Scientist: A tryptophan sits on a strand of our target, an ASCH domain-containing protein, just ahead of a short loop. What might a nanobody need to bind around there?

The target sequence is: METTPKESAPLTVTYPGAAYWAFGDSPQMADELGALVVGGIKTATCCSLQAYQQDASSPRIGDYSVILNGRERPLAVIRTTALRLLRFCDVTAEMAAKEGEGDLSLAYWRETHRAFFERAGHWSEEMALVVEEFMLVATL

The starting nanobody is: EVKLVESGGGLVQPGGSLRLSCAASGSLFSLNVMGWYRQTPGKQRDLVADISLNGSTNYGDSVKGRFTISRDNTKNTVYLQMNSLKPEDTAVYYCYGFNRSGFEYWGQGTQVTVSS

Structure prediction before any mutation:
Amino acid sequence: METTPKESAPLTVTYPGAAYWAFGDSPQMADELGALVVGGIKTATCCSLQAYQQDASSPRIGDYSVILNGRERPLAVIRTTALRLLRFCDVTAEMAAKEGEGDLSLAYWRETHRAFFERAGHWSEEMALVVEEFMLVATL
Amino acid sequence: EVKLVESGGGLVQPGGSLRLSCAASGSLFSLNVMGWYRQTPGKQRDLVADISLNGSTNYGDSVKGRFTISRDNTKNTVYLQMNSLKPEDTAVYYCYGFNRSGFEYWGQGTQVTVSS
Repeated sequence: METTPKESAPLTVTYPGAAYWAFGDSPQMADELGALVVGGIKTATCCSLQAYQQDASSPRIGDYSVILNGRERPLAVIRTTALRLLRFCDVTAEMAAKEGEGDLSLAYWRETHRAFFERAGHWSEEMALVVEEFMLVATL
Repeated sequence: EVKLVESGGGLVQPGGSLRLSCAASGSLFSLNVMGWYRQTPGKQRDLVADISLNGSTNYGDSVKGRFTISRDNTKNTVYLQMNSLKPEDTAVYYCYGFNRSGFEYWGQGTQVTVSS
């Protein structure tokens, strides 16, 4: 449905208002998770509902994002296709696989995301998450 | 790794002004929210102000109308203009931010002292 922009046009012209960000909490994670997006493996990400609501720039369905690599260089453009409200304990194996991490299992997803949210100080089985699904629009 | 580095603290007389700056440095991803908390001894950290990438702001009740937060996204830097300072504003001010996934980053803090 969405068309690929001309290669020579600046990203700010082709995708006005797109958010620029990277996955994860480190340059290494940004490279690893970004590569999964480019490879078509990663088609979802999540954050806590609290973080989603606190950030006025959180994505809406249809919004474009420019994904950065670990050196802050544009790597890919994605477009948000769905936003789902789930509890941590309600994430399914199918949804976990869309995040594209590790062996794609729910067990791996639960272990890594529990550790992530514990470092943020907010983990519980019942914590609310916003799960964002997206499509790859362009590689850069 | 993201590092938050504060500057601009110091000693000021009541009614005076200070401007705090905080730069996010290192391997940078845009922080979705940046801002400031403050802490006095024996108390929890309190929100002073924060600002989202799109410029939306939140302020603590005790600083509304006196403090203004702003950010320069090209420099990944946040500023806090503090006017009409009161002795009650004396605290350690911590730069704070979080990324899209909600992971929090904290600076080491800068002392602001308001006294005659």

Colleague: Every structure and binding effect here is computed, not measured. Numbering runs sequentially along each chain, without an antibody scheme. Substitutions are always in the nanobody, and the residues they touch are the target's. Each variant is compared with the parent, the best design so far.

Scientist: What about Ser56 to Asp in CDR2, with Arg100 to Lys and Tyr105 to Val in CDR3?

Colleague: The starting nanobody has no reliable placement, so these residues have no assignable partners. Predicted binding is weaker. The variant is equally unsettled, leaving no contacts to explain why.

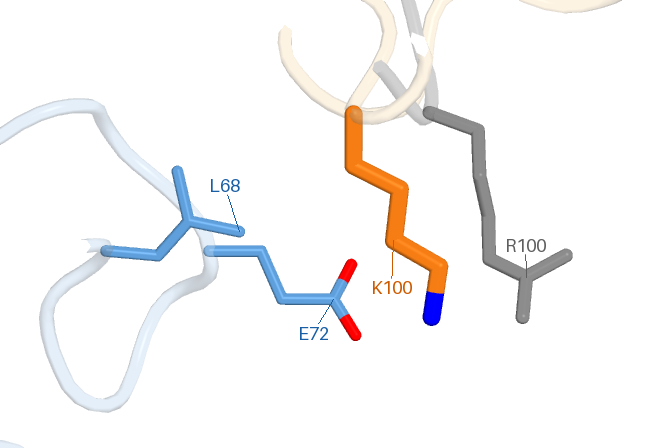
Arg100 to Lys near target Leu68 and Glu72, with the old binder laid onto the new pose, the old side chain gray, the new one orange and target residues blue. Here and below, any dashes link polar atoms that lie close in one sampled model; the description keeps to bonds found in a majority of the models.

Scientist: And Leu28 to Phe in CDR1, with Arg100 to Trp and Ser101 to Gly?

Colleague: Again the original contacts are uncertain. This is a poorer predicted binder, still without a dependable position despite the added aromatic rings.

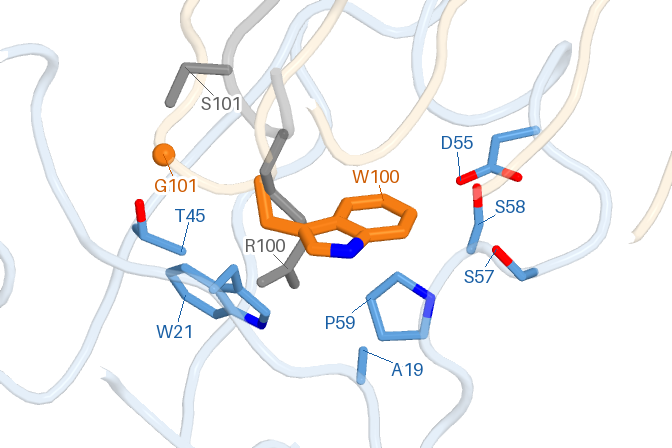
Arg100 to Trp and Ser101 to Gly, with target Trp21, Asp55 and Pro59.

Scientist: How about Asn54 to Asp in CDR2 and Phe98 to Leu in CDR3?

Colleague: Neither has a defined partner beforehand. The modelled interface improves greatly, and this becomes the parent. A clear pose appears, with Asp54 making a backbone hydrogen bond with target Ser57 and Leu98 resting against Ala51 on a target helix. Leucine may fit where a ring is too bulky, though either substitution could be responsible.

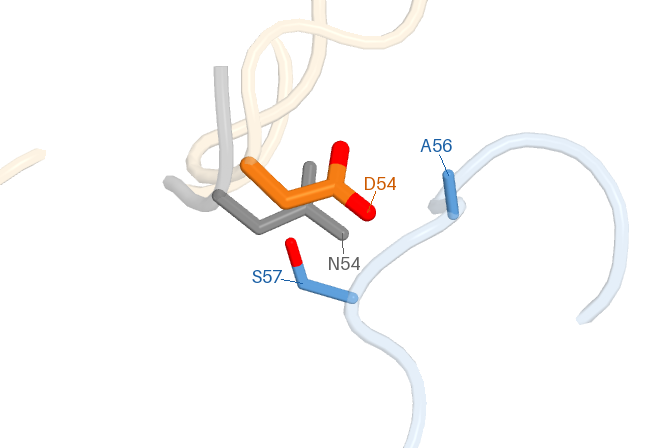
Asn54 to Asp, with target Ala56 and Ser57.

Scientist: What happens with Asn32 to Gln and Asn99 to Ser?

Colleague: Asn32, in CDR1, lies against target Asp55 and hydrogen bonds to it, while Asn99, in CDR3, bonds to the backbone of Gly24. The pair is predicted to weaken binding sharply, and the pose becomes uncertain. Both replacements are polar, so reach may be the issue, glutamine being longer and serine shorter.

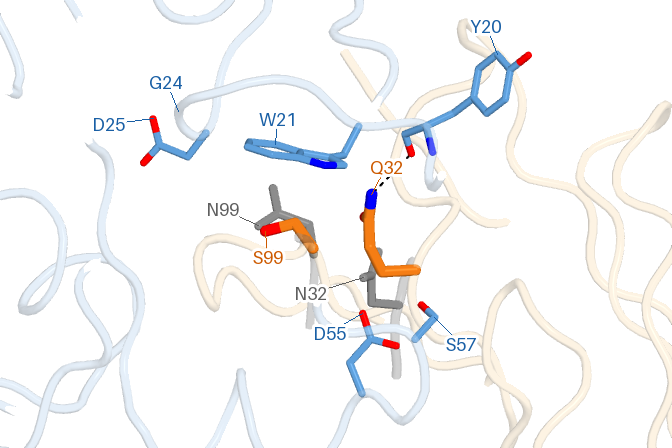
Asn32 to Gln and Asn99 to Ser, with target Gly24 and Asp55.

Scientist: Suppose we take Ser27 to Ala, Ser30 to Arg and Tyr105 to His?

Colleague: The CDR1 serines have no consistent partners, and Tyr105 only grazes target Asp25. Predicted binding is stronger, and all three carry forward. His105 settles against Asp25, where a smaller polar ring may suit the carboxylate. Ala27 and Arg30 make no lasting contact here, so their share is unclear.

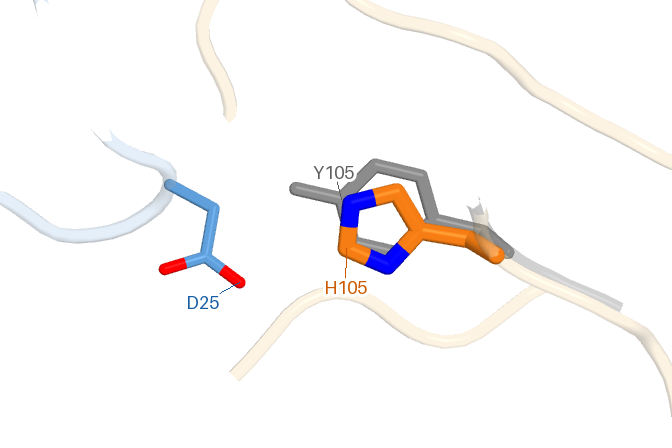
Tyr105 to His, with target Asp25.

Scientist: And Phe29 to Ser, with Asp54 to Asn and His105 to Tyr?

Colleague: Phe29, in CDR1, leans on target Leu68 and Glu72, Asp54 now just brushes Ala56 and Ser57, and His105 meets Asp25. The modelled interface deteriorates badly. Ser29 and Leu28 make backbone hydrogen bonds with Glu72, Leu28 reaches Ser26, and Asn54 bonds to the Ala56 backbone. But Tyr105 hardly reaches Asp25, and the nanobody's Phe103 loses Met29. Those losses may outweigh the new bonds.

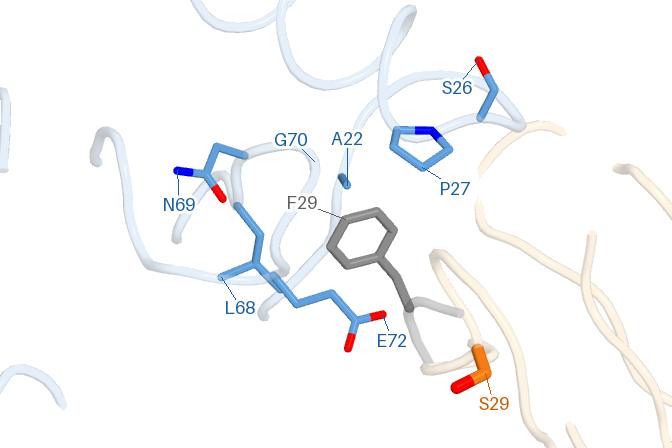
Phe29 to Ser, with target Ser26, Leu68 and Glu72.

Scientist: What of Asp50 to Asn, Ser56 to Asn and Leu98 to Ile?

Colleague: Asp50, in CDR2, hydrogen bonds to target Gln54, Ser56 skims Ala56, and Leu98 sits on Ala51. This is a much poorer predicted binder, with no trustworthy pose. The swaps look mild, but losing the charge beside Gln54 or moving a branch beside Ala51 could spoil a close fit.

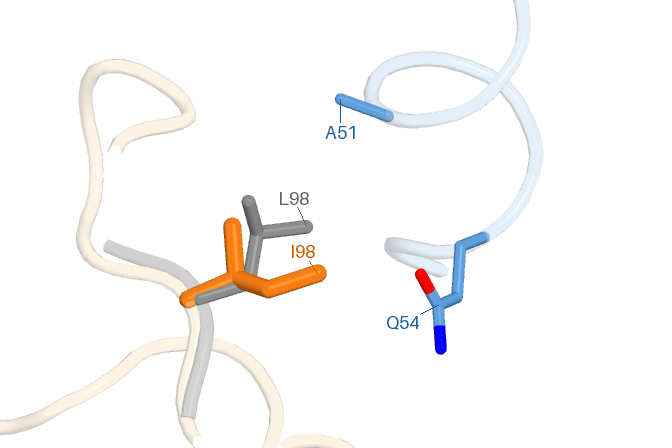
Leu98 to Ile near target Ala51 and Gln54, with the variant laid onto the parent's pose.

Scientist: What about Phe29 to Ser alongside Ser56 to Thr and Gly102 to Ala?

Colleague: Phe29 rests on target Leu68 and Glu72, Ser56 is at the edge of Ala56, and Gly102, in CDR3, lightly touches Cys47 and Phe116. The set is predicted to strengthen binding and becomes the parent. Thr56 presses on Ala56, and Ala102 adds slight contact with Ala51, so the extra methyl groups may fill small gaps. Ser29 has no regular partner, but the nanobody's Leu28 gains Ser26 and a backbone hydrogen bond with Glu72, while its Glu104 loses a bond to His122. Ser29 appears in both a poorer and a better predicted binder, so its companions evidently matter.

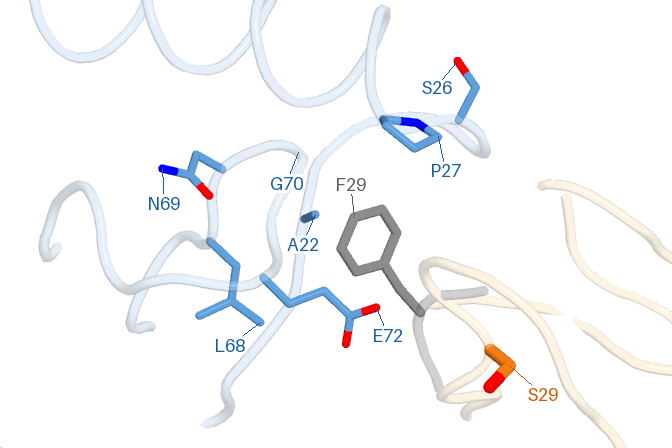
Phe29 to Ser, with target Ala22, Ser26, Leu68 and Glu72.

Scientist: And Ala27 to Ser, Arg30 to Lys and Leu53 to Ala?

Colleague: In this parent, Ala27 lies against target Pro27, Arg30 grazes Tyr20, and Leu53, in CDR2, grazes Ser57. Predicted binding is far weaker, and the placement is no longer reliable. A hydroxyl may suit the proline ring less than a methyl does, but these light contacts hardly explain so large a drop.

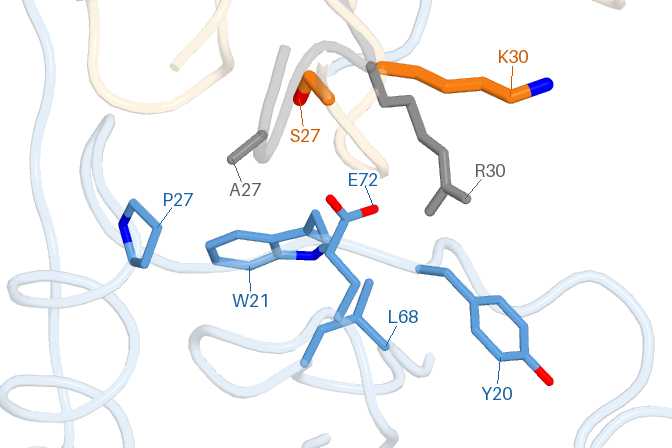
Ala27 to Ser and Arg30 to Lys near target Tyr20 and Pro27, with the variant laid onto the parent's pose.

Scientist: How do Asn32 to His, Val33 to Glu and Asn99 to Glu fare?

Colleague: The asparagines bond to target Asp55 and the Gly24 backbone, and Val33, in CDR1, covers Gln54 and Asp55. The modelled interface deteriorates severely, leaving no clear pose. The glutamates would bring negative charge near the target's Asp55 and Asp25, so repulsion is plausible.

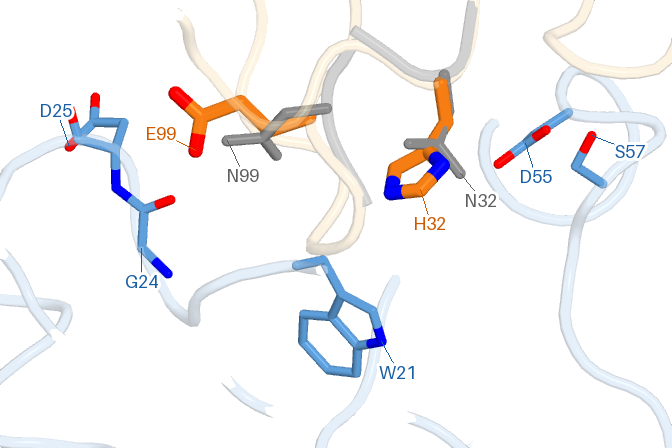
Asn32 to His and Asn99 to Glu near target Gly24, Asp25 and Asp55, with the variant laid onto the parent's pose.

Scientist: What about Ala27 to Met with Leu28 to Val?

Colleague: Ala27 touches target Pro27. Leu28 nestles among Ala22, Ser26, Pro27 and Glu72, and makes that backbone bond with Glu72. Together they are predicted to weaken binding greatly, and the pose is uncertain. Valine may fall short of filling leucine's space, or methionine may crowd the proline.

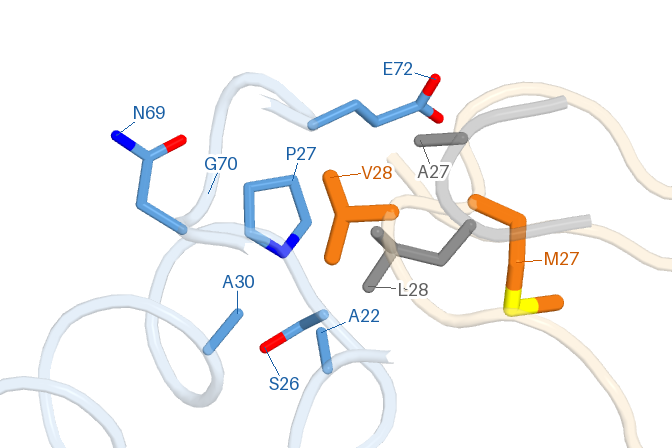
Leu28 to Val and Ala27 to Met, with target Ala22, Ser26, Pro27 and Glu72.

Scientist: And Ser52 to Phe with Phe103 to Met?

Colleague: Ser52, in CDR2, sits against target Ala56 and hydrogen bonds to its backbone. Phe103, in CDR3, spans Gly24, Asp25, Met29 and Phe116. The result is a far poorer predicted binder with no settled position. Phenylalanine lacks serine's hydroxyl and probably crowds the loop, while methionine gives up a flat aromatic face.

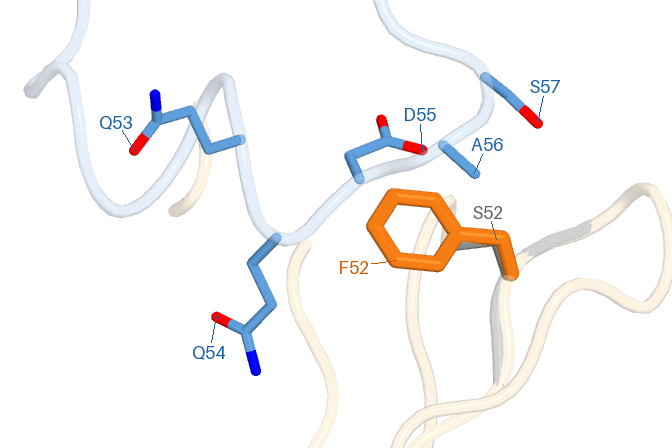
Ser52 to Phe near target Asp55, Ala56 and Ser57, with the variant laid onto the parent's pose.

Scientist: Suppose we combine Val33 to Tyr, Asp54 to Met and Ala102 to Val?

Colleague: Val33 rests on target Gln54 and Asp55. Asp54 brushes Ala56 and Ser57, and Ala102 brushes Cys47, Ala51 and Phe116. Predicted binding is much weaker, without a credible pose. All three side chains grow, and there may be too little room.

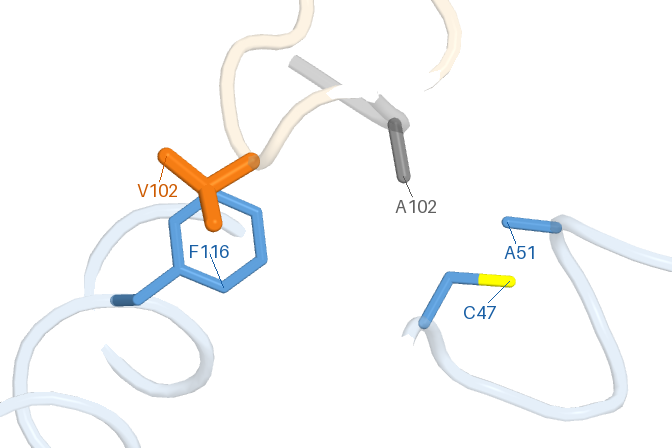
Ala102 to Val near target Cys47, Ala51 and Phe116, with the variant laid onto the parent's pose.

Scientist: What of Val33 to Ser, Tyr96 to Gly and Glu104 to Asp?

Colleague: Besides Val33's contacts, Tyr96, at the base of CDR3, lies against target Gln54 and hydrogen bonds to it. Glu104 only skims Ala120 and His122. The modelled interface deteriorates markedly, and the placement becomes doubtful. Shrinking both Val33 and Tyr96 probably strips away the surface that cradles Gln54.

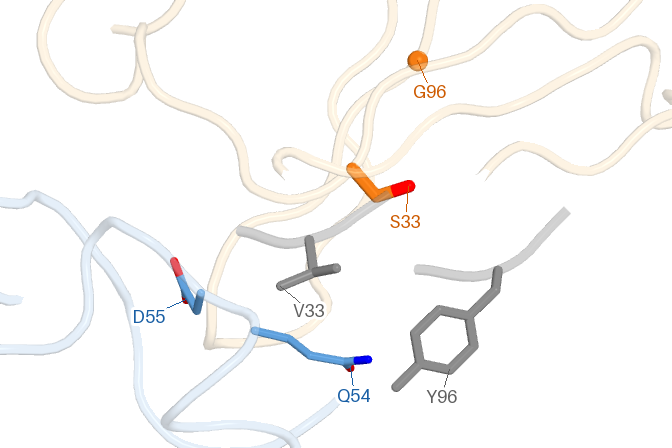
Val33 to Ser and Tyr96 to Gly, with target Gln54 and Asp55.

Scientist: And Leu28 to Phe, Leu53 to Ala and Asp54 to Glu?

Colleague: Leu28 occupies its niche by target Pro27 and Glu72, while the other two lightly touch the loop around Ser57. These are predicted to weaken binding substantially, though a pose remains. Phe28 spreads to Asp25, Ala30 and Gly70 but loses the backbone bond with Glu72. Ala53 loses contact, Glu54 just reaches Ser57, and the nanobody's Ser52 lets go of Ala56. Asn32 gains a bond to Ser57 and His105 meets Asp25, but these apparently cannot replace the lost backbone bonds.

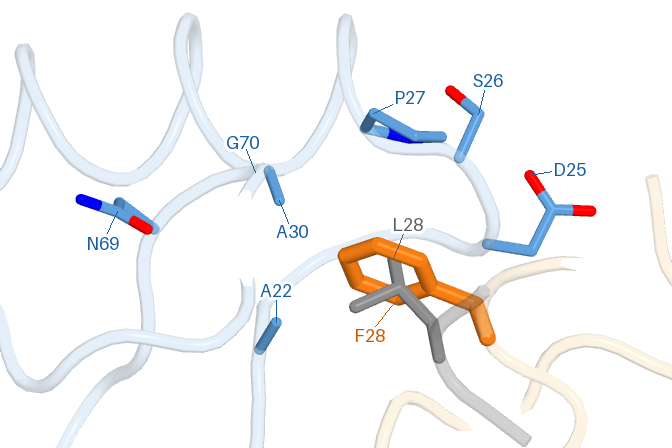
Leu28 to Phe, with target Ala22, Asp25, Pro27, Ala30 and Gly70.

Scientist: How about Arg30 to Leu, Asp50 to Ser and Tyr96 to Gln?

Colleague: Arg30 grazes target Tyr20, and both Asp50 and Tyr96 hydrogen bond to Gln54. This makes a much poorer predicted binder whose position is unresolved. Altering both partners of that glutamine's amide together is a plausible cause.

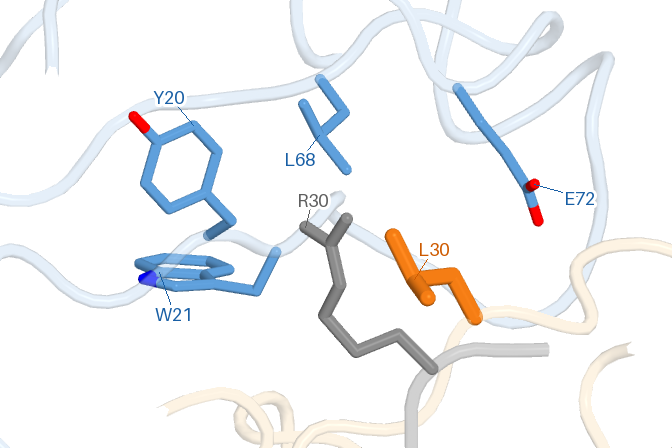
Arg30 to Leu, with target Tyr20, Trp21, Leu68 and Glu72.

Scientist: What happens with Tyr96 to Asp and Phe103 to Tyr?

Colleague: Tyr96 holds target Gln54, and Phe103 covers Gly24, Asp25, Met29 and Phe116. Predicted binding is weaker, but the pose survives. Tyr103 keeps the same partners, whereas Asp96 scarcely reaches Gln54. That points toward position 96, although the added hydroxyl at 103 could also carry a cost.

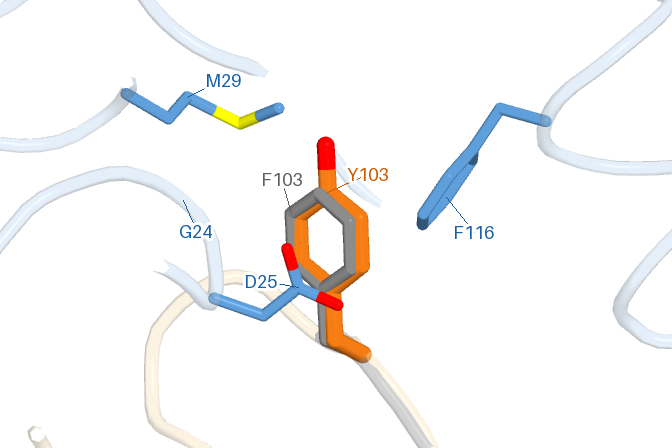
Phe103 to Tyr, with target Gly24, Asp25, Met29 and Phe116.

Scientist: And Leu28 to Ile, Arg100 to Gln and Phe103 to Arg?

Colleague: Leu28 and Phe103 fill the patches flanking target Ser26. Arg100 lies against Trp21 and Pro59 and forms a salt bridge with Glu132. The modelled interface deteriorates steeply, with no dependable pose. Glutamine cannot form that salt bridge, arginine puts charge against nonpolar Met29 and Phe116, and isoleucine branches differently from leucine. Any of these could contribute.

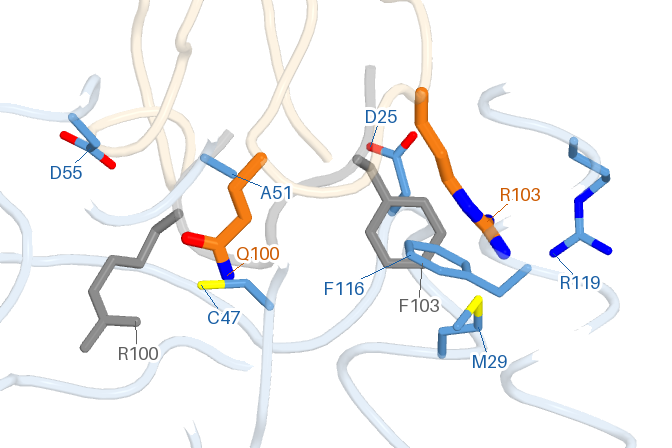
Phe103 to Arg and Arg100 to Gln, with target Asp25, Met29 and Phe116.

Scientist: Which design comes out best overall?

Colleague: The one carrying Ser27 to Ala, Phe29 to Ser, Ser30 to Arg, Asn54 to Asp, Ser56 to Thr, Phe98 to Leu, Gly102 to Ala and Tyr105 to His. Its predicted binding is far stronger than the start's, with a confidently modelled interface.

Its sequence is: EVKLVESGGGLVQPGGSLRLSCAASGALSRLNVMGWYRQTPGKQRDLVADISLDGTTNYGDSVKGRFTISRDNTKNTVYLQMNSLKPEDTAVYYCYGLNRSAFEHWGQGTQVTVSS

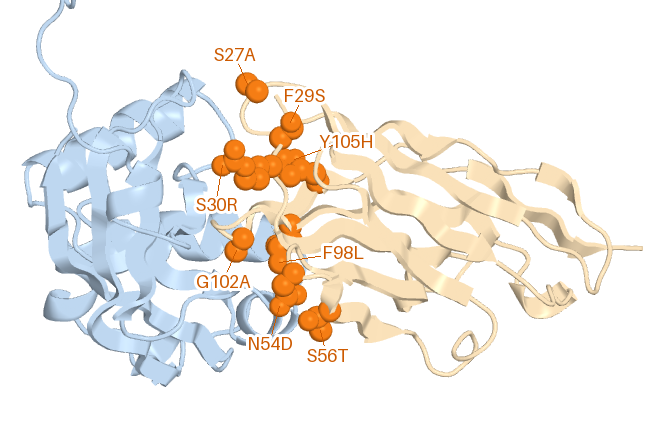
The final complex, with the target pale blue, the nanobody pale orange and side chains that differ from the start as orange spheres.

Scientist: So what does this target want from a binder?

Colleague: Substitutions came in groups, so individual preferences are inferences. In CDR3, the predictions favor Arg100 against target Trp21 and Glu132, an aromatic ring at 103 against Met29 and Phe116, and Leu98 on Ala51. Small polar Asn99 and Ser101 bond to the Gly24 backbone. In CDR1, they favor Ala27 and Leu28 around target Pro27, with Leu28 also bonding to Glu72.

The target's stretch from Gln54 to Ala56 calls for precisely sized partners: Asp50 and Tyr96 for Gln54, Asn32 and Val33 for Asp55, and Ser52 and Thr56 for Ala56. The predictions argue against extra bulk at 33, 52 or 102, new acidic side chains at 33 or 99, and charge at 103. They also discourage stripping away the partners of Gln54, or assuming that valine or isoleucine can stand in for leucine.